# Refining a minibinder against a Flavobacterium repair endonuclease

The target is the very short patch repair endonuclease from Flavobacterium.

Target sequence: MDDLMKKEQRSKMMRAIKSKNTAIEVRLAKALWHKGYRYRKNDKSVFGTPDLVFKKYKIAVFVDGEFFHGHDWETKKTKLKENRDYWISKIERNMERDRQVNEYLLSKGWKVLRFWGKDIKSNLSVCVKVIVNEIDEMRCKIFYLDAIKNL

Starting design, a 77-residue minibinder: MKKKEEKKKKKKDLLEELEELLINFLEKRKKRRKGGNNLRPSASEYLKYYGLDNDDEDEEMKKDAKRIKELAELLKE

The predicted pose of the binder on its target:
Amino acid sequence: MDDLMKKEQRSKMMRAIKSKNTAIEVRLAKALWHKGYRYRKNDKSVFGTPDLVFKKYKIAVFVDGEFFHGHDWETKKTKLKENRDYWISKIERNMERDRQVNEYLLSKGWKVLRFWGKDIKSNLSVCVKVIVNEIDEMRCKIFYLDAIKNL
Amino acid sequence: MKKKEEKKKKKKDLLEELEELLINFLEKRKKRRKGGNNLRPSASEYLKYYGLDNDDEDEEMKKDAKRIKELAELLKE
Repeated sequence: MDDLMKKEQRSKMMRAIKSKNTAIEVRLAKALWHKGYRYRKNDKSVFGTPDLVFKKYKIAVFVDGEFFHGHDWETKKTKLKENRDYWISKIERNMERDRQVNEYLLSKGWKVLRFWGKDIKSNLSVCVKVIVNEIDEMRCKIFYLDAIKNL
Repeated sequence: MKKKEEKKKKKKDLLEELEELLINFLEKRKKRRKGGNNLRPSASEYLKYYGLDNDDEDEEMKKDAKRIKELAELLKE
């Protein structure tokens, strides 16, 4: 009985967090799409399955929820009560995976941008501005290469 | 006959302008990216790292990007 209630509580929490993160991702994606930018969403062919992929420019964008990715982890780690060992293990594994994904993508020439979900929620225009800035840099390089192609 | 030579000279001048502008554009952006090792900068940290917290410099960078596109298109004509 008590074990079933704990499992049910964990499942409910996971579903709520997933739904919240999806809504935040949609906000970012829509803002970029509205400005004329095109991307792949949740592209499994790119290591780490970035939330947005600009493949032409090799730009990977991740939207990270604060809970699963260890925002303010040293403080939050001491405050965990329910299912403490499970959550510490899971969150620290995610943090290490994030580091490994970044290292791998960078080694392959990708630019990697990670945003806290709360920043997208409260500072959407800034997050968009940062992504667009990276895209514009790569566009300028491509414009040049295309221009000299037939000279 | 003179039109072809002027067109080639104009394209050479356009290419020189494009290359100088692109080199400067990329160099400015490289110098402005003095960020730390934070995997997930805050929005304010991102603005600082990319030098996007100065509206005059941001507008200058936008003008440069627009001119680079313009020059590239002229070279393709």

All structures and binding changes described here are computed predictions, not experimental observations.

The binder's first and third helices lie along the target helix running from Asn133 to Ala147 and beyond. Binder Leu22 and Ile68 meet target Cys140, while binder Arg29 and Arg33 form salt bridges with target Glu137. From a loop, binder Arg40 reaches target Asp64, Asp98 and Trp116. The second helix sets binder Tyr46 and Tyr50 against target Val130.

Each step applies substitutions to the running best, initially the starting design.

## Step 1: L22F + A43P

With L22F + A43P in place, the binder appears to underperform the running best. Proline has no backbone NH, and position 43 loses its hydrogen bond to target Asp119. In the first helix, the bulkier Phe22 reaches target Lys141, but binder Glu19 loses its hydrogen bond to target Tyr144. Either loss could contribute.

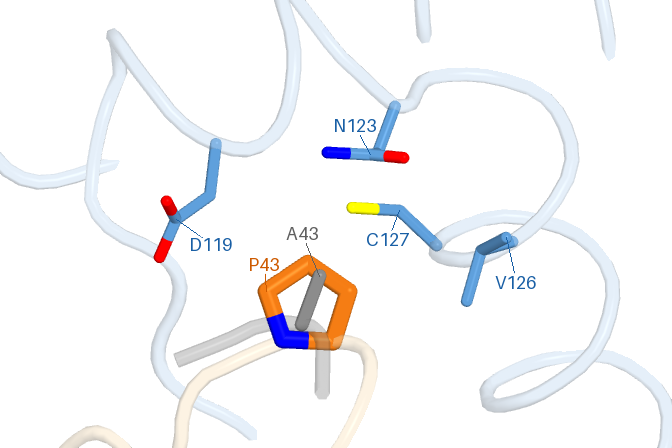
A43P beside target Asp119, Asn123 and Val126, with the old side chain gray, the new one orange and target residues blue. In every panel, a dashed line is a polar contact in that particular model; the discussion ignores those that don't recur across predictions.

## Step 2: F25Y + G36N

In terms of binding the target, F25Y + G36N presumably makes the binder superior to the running best. Tyr25 keeps an aromatic ring against target Cys140, and loop position 36 has no lasting target contact before or after. Binder Arg29 gains a salt bridge to target Glu134, which may help, though neither substitution can be credited alone. Both are carried forward.

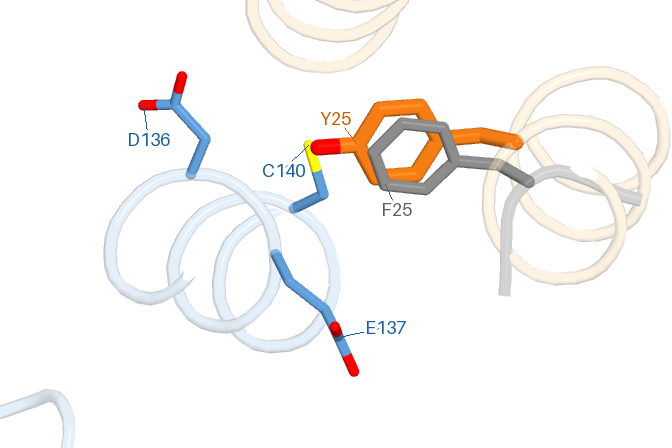
F25Y beside target Asp136, Glu137 and Cys140.

## Step 3: L18K + R40K

Against the target, the L18K + R40K variant is predicted to perform far worse than the running best. No reliable bound arrangement emerges, so only the old contacts offer clues. Binder Leu18 covers target Tyr144, and binder Arg40 bridges target Asp64 and Asp98. Lysine keeps arginine's charge but lacks its flat, branched hydrogen-bonding tip.

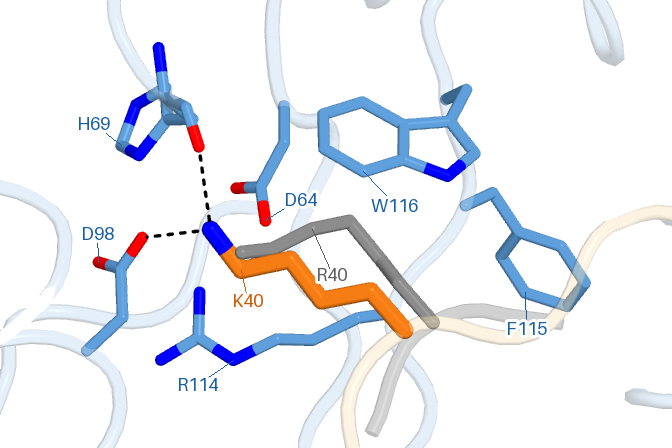
R40K with target Asp64, His69, Asp98, Arg114 and Trp116.

## Step 4: R40M + Y50A

R40M + Y50A is predicted to be highly unfavorable for binding. Again, the binder cannot be placed with confidence. Methionine cannot form Arg40's salt bridges, and alanine removes the ring that rests against target Glu134. Both changes could plausibly weaken the interface.

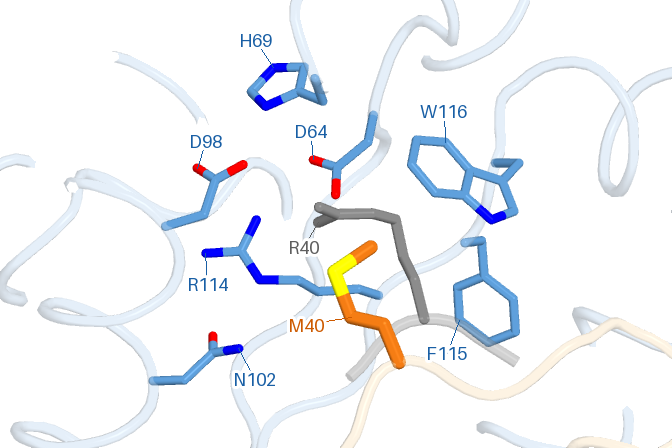
R40M with target Asp64, His69, Asp98, Arg114 and Trp116.

## Step 5: I68M + A72G

If I68M + A72G goes ahead, the running best is expected to be roughly matched as a binder. In the third helix, Met68 keeps a nonpolar contact with target Cys140, while Gly72 only grazes target Phe143. Binder Leu15 picks up target Tyr144 and Ile148, perhaps compensating. The pair is not kept.

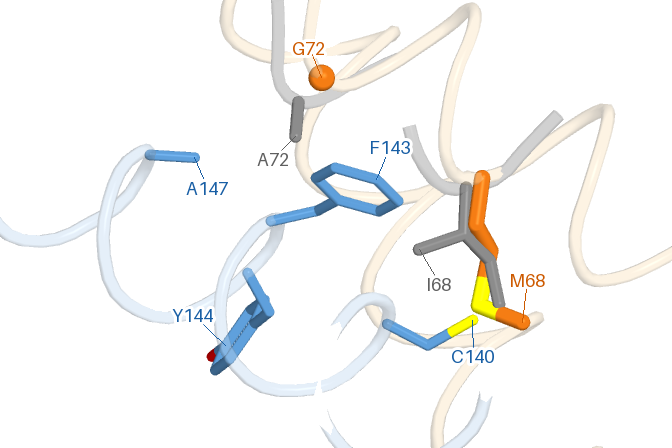
I68M + A72G beside target Cys140, Phe143, Tyr144 and Ala147.

## Step 6: E19M + Y46V

With E19M + Y46V in place, the binder appears to fall far short of the running best. Met19 still touches target Tyr144 but loses the hydrogen bond. Binder Tyr46 reaches target Leu113, Phe115 and Val130 and hydrogen-bonds to the target's Arg114 backbone, whereas the short valine retains only Val130. The binder also shifts, consistent with losing anchor points.

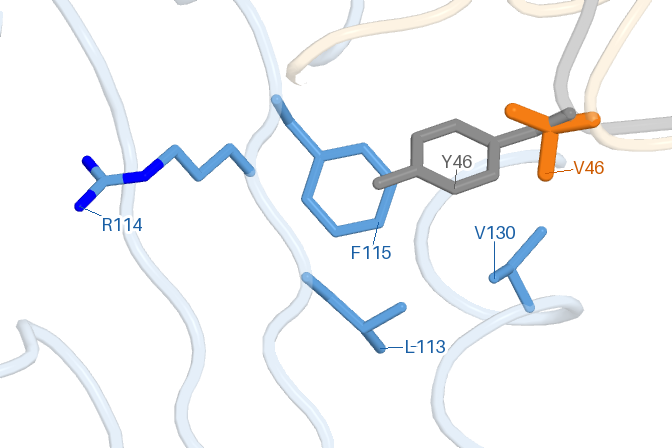
Y46V beside target Leu113, Arg114, Phe115 and Val130.

## Step 7: R33H + S42K

R33H + S42K presumably makes the binder inferior to the running best. In the first helix, His33 trades salt bridges with target Glu134 and Glu137 for a hydrogen bond to Glu134. Loop residue Lys42, like the serine, only brushes target Asp119. The lost charge pairing probably outweighs any relief from repulsion by target Lys111.

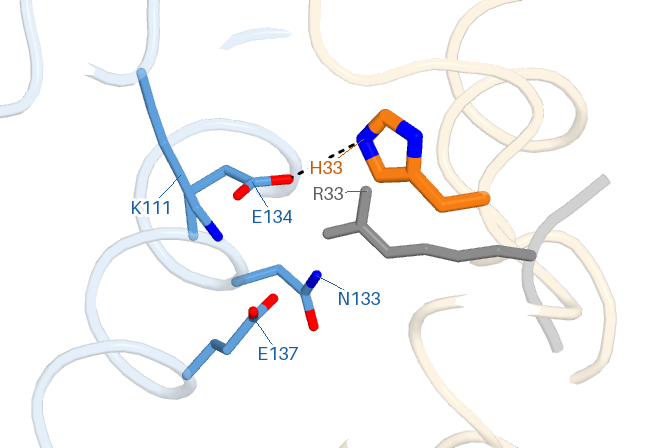
R33H near target Lys111, Asn133, Glu134 and Glu137.

## Step 8: L39Y + A65M

The L39Y + A65M variant is modelled to perform worse against the target than the running best. In the loop, Tyr39 gives up leucine's contacts with target Asp98 and Asn102. Met65 extends from the third helix to target Asp136, Arg139, Cys140 and Phe143, but binder Arg29 loses its hydrogen bonds to target Asn133. The added surface apparently does not repay the losses.

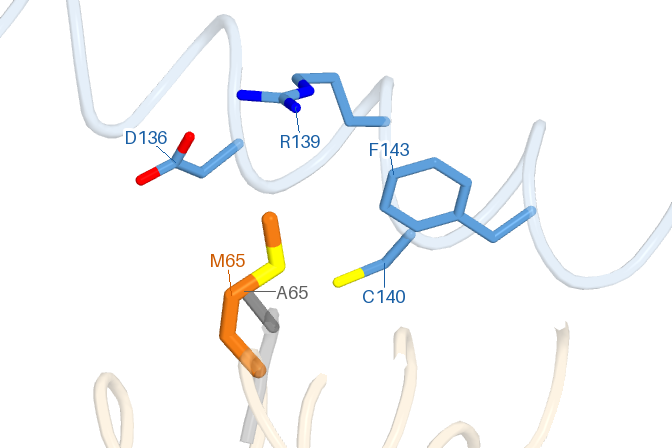
A65M beside target Asp136, Arg139, Cys140 and Phe143.

## Step 9: A43N + Y50K

A43N + Y50K is computed to be strongly unfavorable for binding. Asn43 loses the backbone hydrogen bond to target Asp119 and the contact with target Asn123. Like proline earlier, it may fit this site less well than the small alanine. Lys50 forms a salt bridge with target Glu134, but that does not rescue the pair.

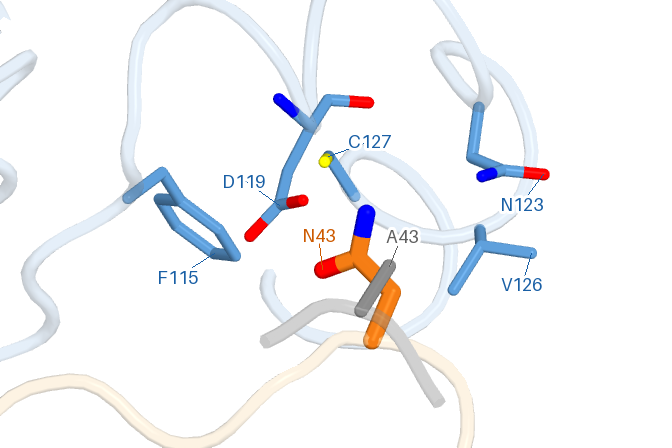
A43N beside target Asp119, Asn123 and Val126.

## Step 10: Y25R + K76R

If Y25R + K76R goes ahead, the running best is expected to remain by far the better binder. Arg25 leaves target Cys140 for a salt bridge with target Glu137, and neighboring binder Leu26 loses target Glu137 and Lys141. Near the binder's end, Arg76 lets go of target Ala147. A new charge pair seems a poor exchange for this packing.

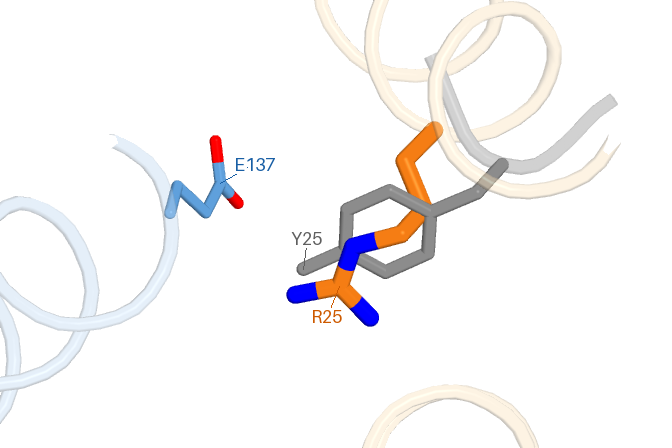
Y25R near target Glu137, with the old binder superimposed on the new pose.

## Step 11: L47I + A65M

With L47I + A65M in place, the binder appears to underperform the running best. In the second helix, Ile47 keeps leucine's contact with target Val126. Met65 now engages only target Asp136, while binder Leu18 and Leu26 lose their target contacts. Both Met65 variants disturb first-helix contacts, hinting that bulk here is awkward.

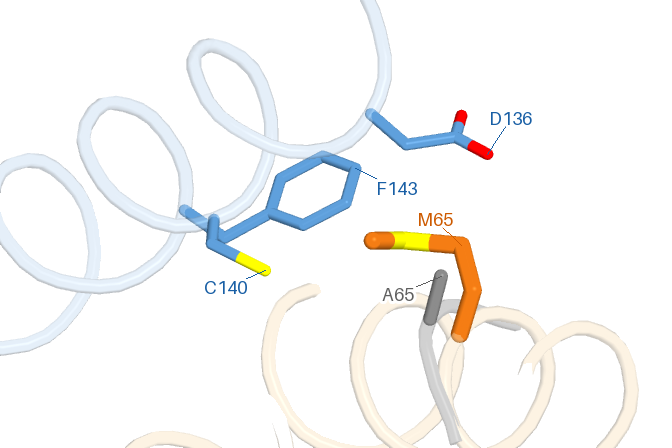
A65M beside target Asp136, Cys140 and Phe143.

## Step 12: R33G + I68A

For binding the target, R33G + I68A presumably makes the binder much inferior to the running best. Gly33 forfeits the salt bridges to target Glu134 and Glu137, and Ala68 no longer reaches target Cys140. Binder Arg29 also releases target Asn133. Glycine may additionally loosen the first helix.

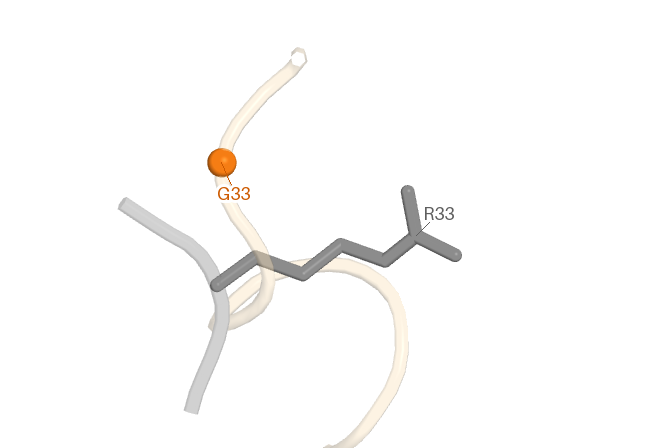
R33G with the old binder superimposed on the new pose and no target residue near enough to draw.

## Step 13: L22F + L75D

Against the target, the L22F + L75D variant is predicted to perform far worse than the running best. As in step 1, Phe22 gains target Lys141 while binder Leu26 loses it and binder Glu19 loses its hydrogen bond, suggesting that the ring crowds its neighbors. Asp75 puts a charge where leucine covers target Ala147, and makes only glancing contact.

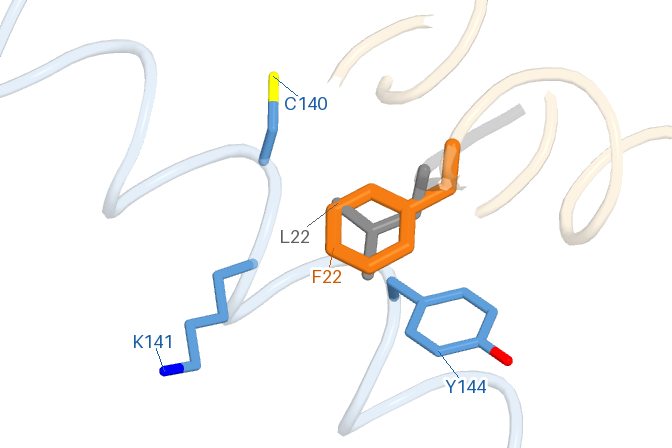
L22F beside target Cys140, Lys141 and Tyr144.

## Step 14: R29S + D58E

R29S + D58E is predicted to be favorable for binding. Ser29 gives up arginine's salt bridges and its hydrogen bonds to target Asn133, and hydrogen-bonds to target Glu137 instead. Binder Arg33 and Tyr50 now engage Asn133, perhaps using the freed space. In the third helix, the longer Glu58 preserves the salt bridge to target Lys129. Their separate effects are unknown, and both substitutions are carried forward.

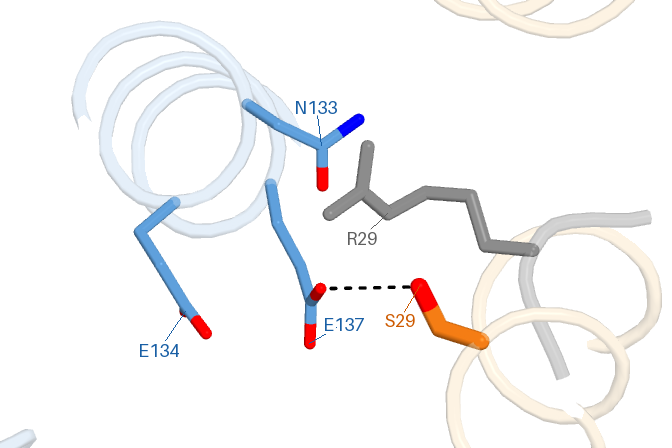
R29S beside target Asn133, Glu134 and Glu137.

## Step 15: L39H + Y46F

If L39H + Y46F goes ahead, the running best is expected to stay well ahead as a binder. Phe46 still meets target Phe115 and Val130 but, lacking the hydroxyl, loses the hydrogen bond to the target's Arg114 backbone. His39 abandons target Asp98, Arg99 and Asn102. Both losses echo earlier steps, and either may matter.

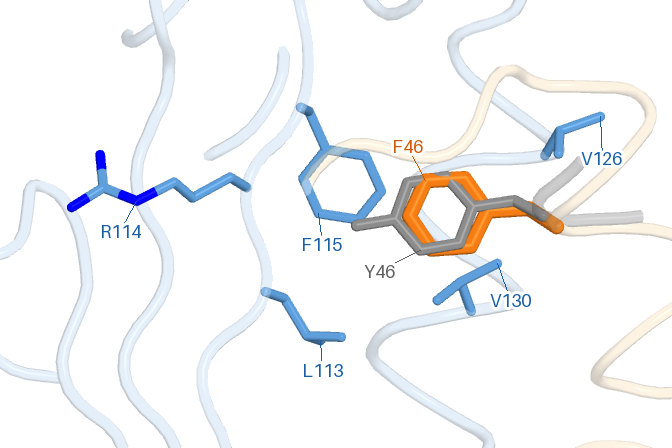
Y46F beside target Leu113, Arg114, Phe115 and Val130.

## Step 16: L52F + A72I

With L52F + A72I in place, the binder appears to match the running best. Loop residue Phe52 spreads from target Lys129 onto Val130 and Asn133. Ile72 adds target Cys140 to its Phe143 contact, but binder Tyr25 loses Cys140 and binder Lys69 loses Phe143. Gains and losses seem to cancel, and the pair is not kept.

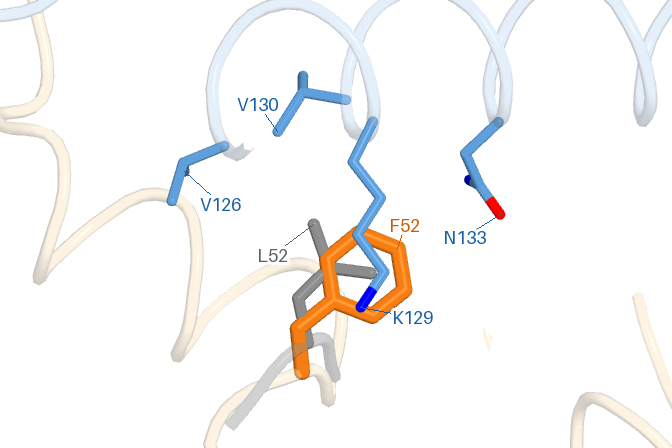
L52F beside target Val126, Lys129, Val130 and Asn133.

## Step 17: S44A + A72S

S44A + A72S presumably leaves the binder on par with the running best. Position 44, in the second helix, makes no lasting target contact either way. Ser72 stays against target Phe143 and adds a hydrogen bond to its backbone, without evident benefit. The running best is unchanged.

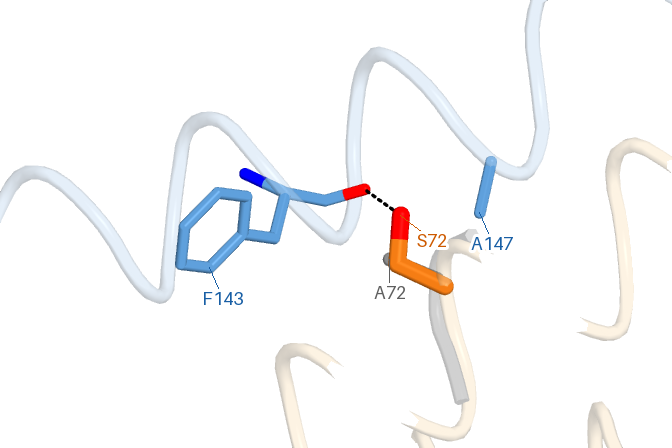
A72S beside target Phe143 and Ala147.

## Step 18: R40I + P41E

The R40I + P41E variant is computed to perform worse against the target than the running best. Arg40's salt bridges disappear. Ile40 instead lies against target Leu113 and pairs backbone to backbone with target Val112 and Arg114, while Glu41, like the proline, has only faint contacts. This strand-like pairing may partly replace the arginine's network.

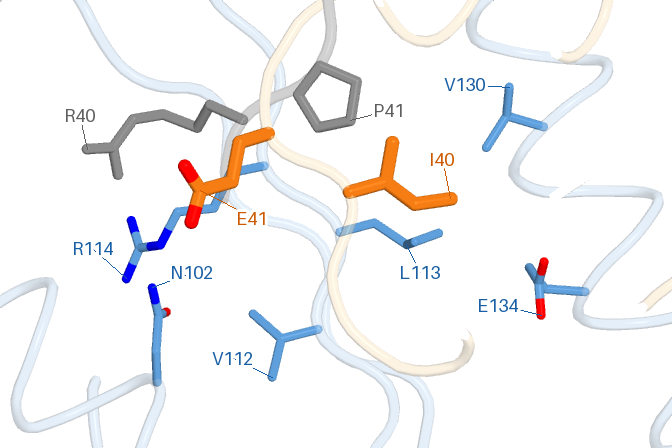
R40I + P41E near target Val112, Leu113 and Arg114, with the old binder superimposed on the new pose.

## Step 19: S29H + P41D

S29H + P41D is predicted to be unfavorable for binding. His29 rests against target Asn133 and Glu137 but loses serine's hydrogen bond, and binder Arg33 and Tyr50 lose Asn133. As with arginine, a larger residue here may keep them from that site. Asp41 sits near target Asp119, where like charges could also repel.

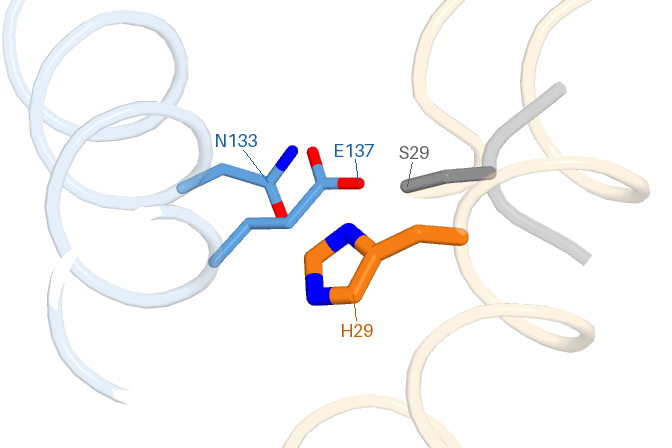
S29H beside target Asn133 and Glu137.

## The final design

The best design comes from step 14 and carries F25Y + R29S + G36N + D58E. It is predicted to bind far better than the starting design, with a confidently modelled interface.

Final sequence: MKKKEEKKKKKKDLLEELEELLINYLEKSKKRRKGNNNLRPSASEYLKYYGLDNDDEEEEMKKDAKRIKELAELLKE

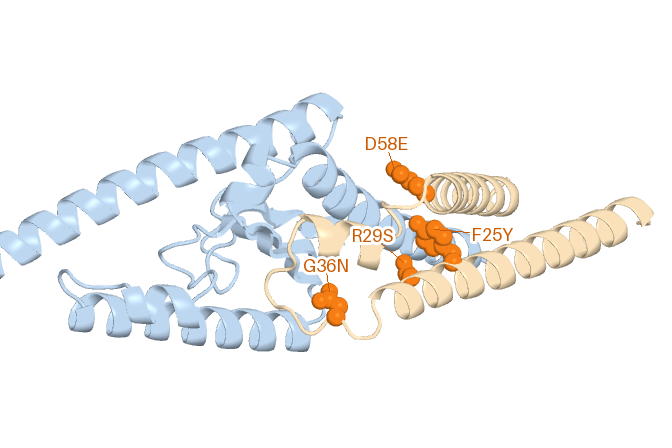
The final complex, with the target pale blue, the binder pale orange and side chains that differ from the start as orange spheres.

## What this target wants from a binder

Because substitutions come in pairs, these preferences are inferences. On the target's strands and nearby loop, the predictions favor binder Arg40 bridging target Asp64 and Asp98, with Leu39 beside it, and binder Tyr46 offering both ring and hydroxyl to target Phe115 and the Arg114 backbone. They also favor a small alanine at binder position 43, against target Asp119.

Along the target's helix, they favor binder Tyr50 and Arg33 at target Glu134, a small serine at binder position 29, and an acidic residue at 58 facing target Lys129. The patch around target Cys140, Tyr144 and Ala147 suits binder leucines at 18, 22 and 75, an aromatic ring at 25, a sizeable nonpolar residue at 68, and Glu19 for its hydrogen bond. Binder position 72 appears tolerant.

The predictions argue against extra bulk at binder positions 22, 29 and 65, rings at 39, and replacing packed leucines or tyrosines with charged residues, even when a new salt bridge forms.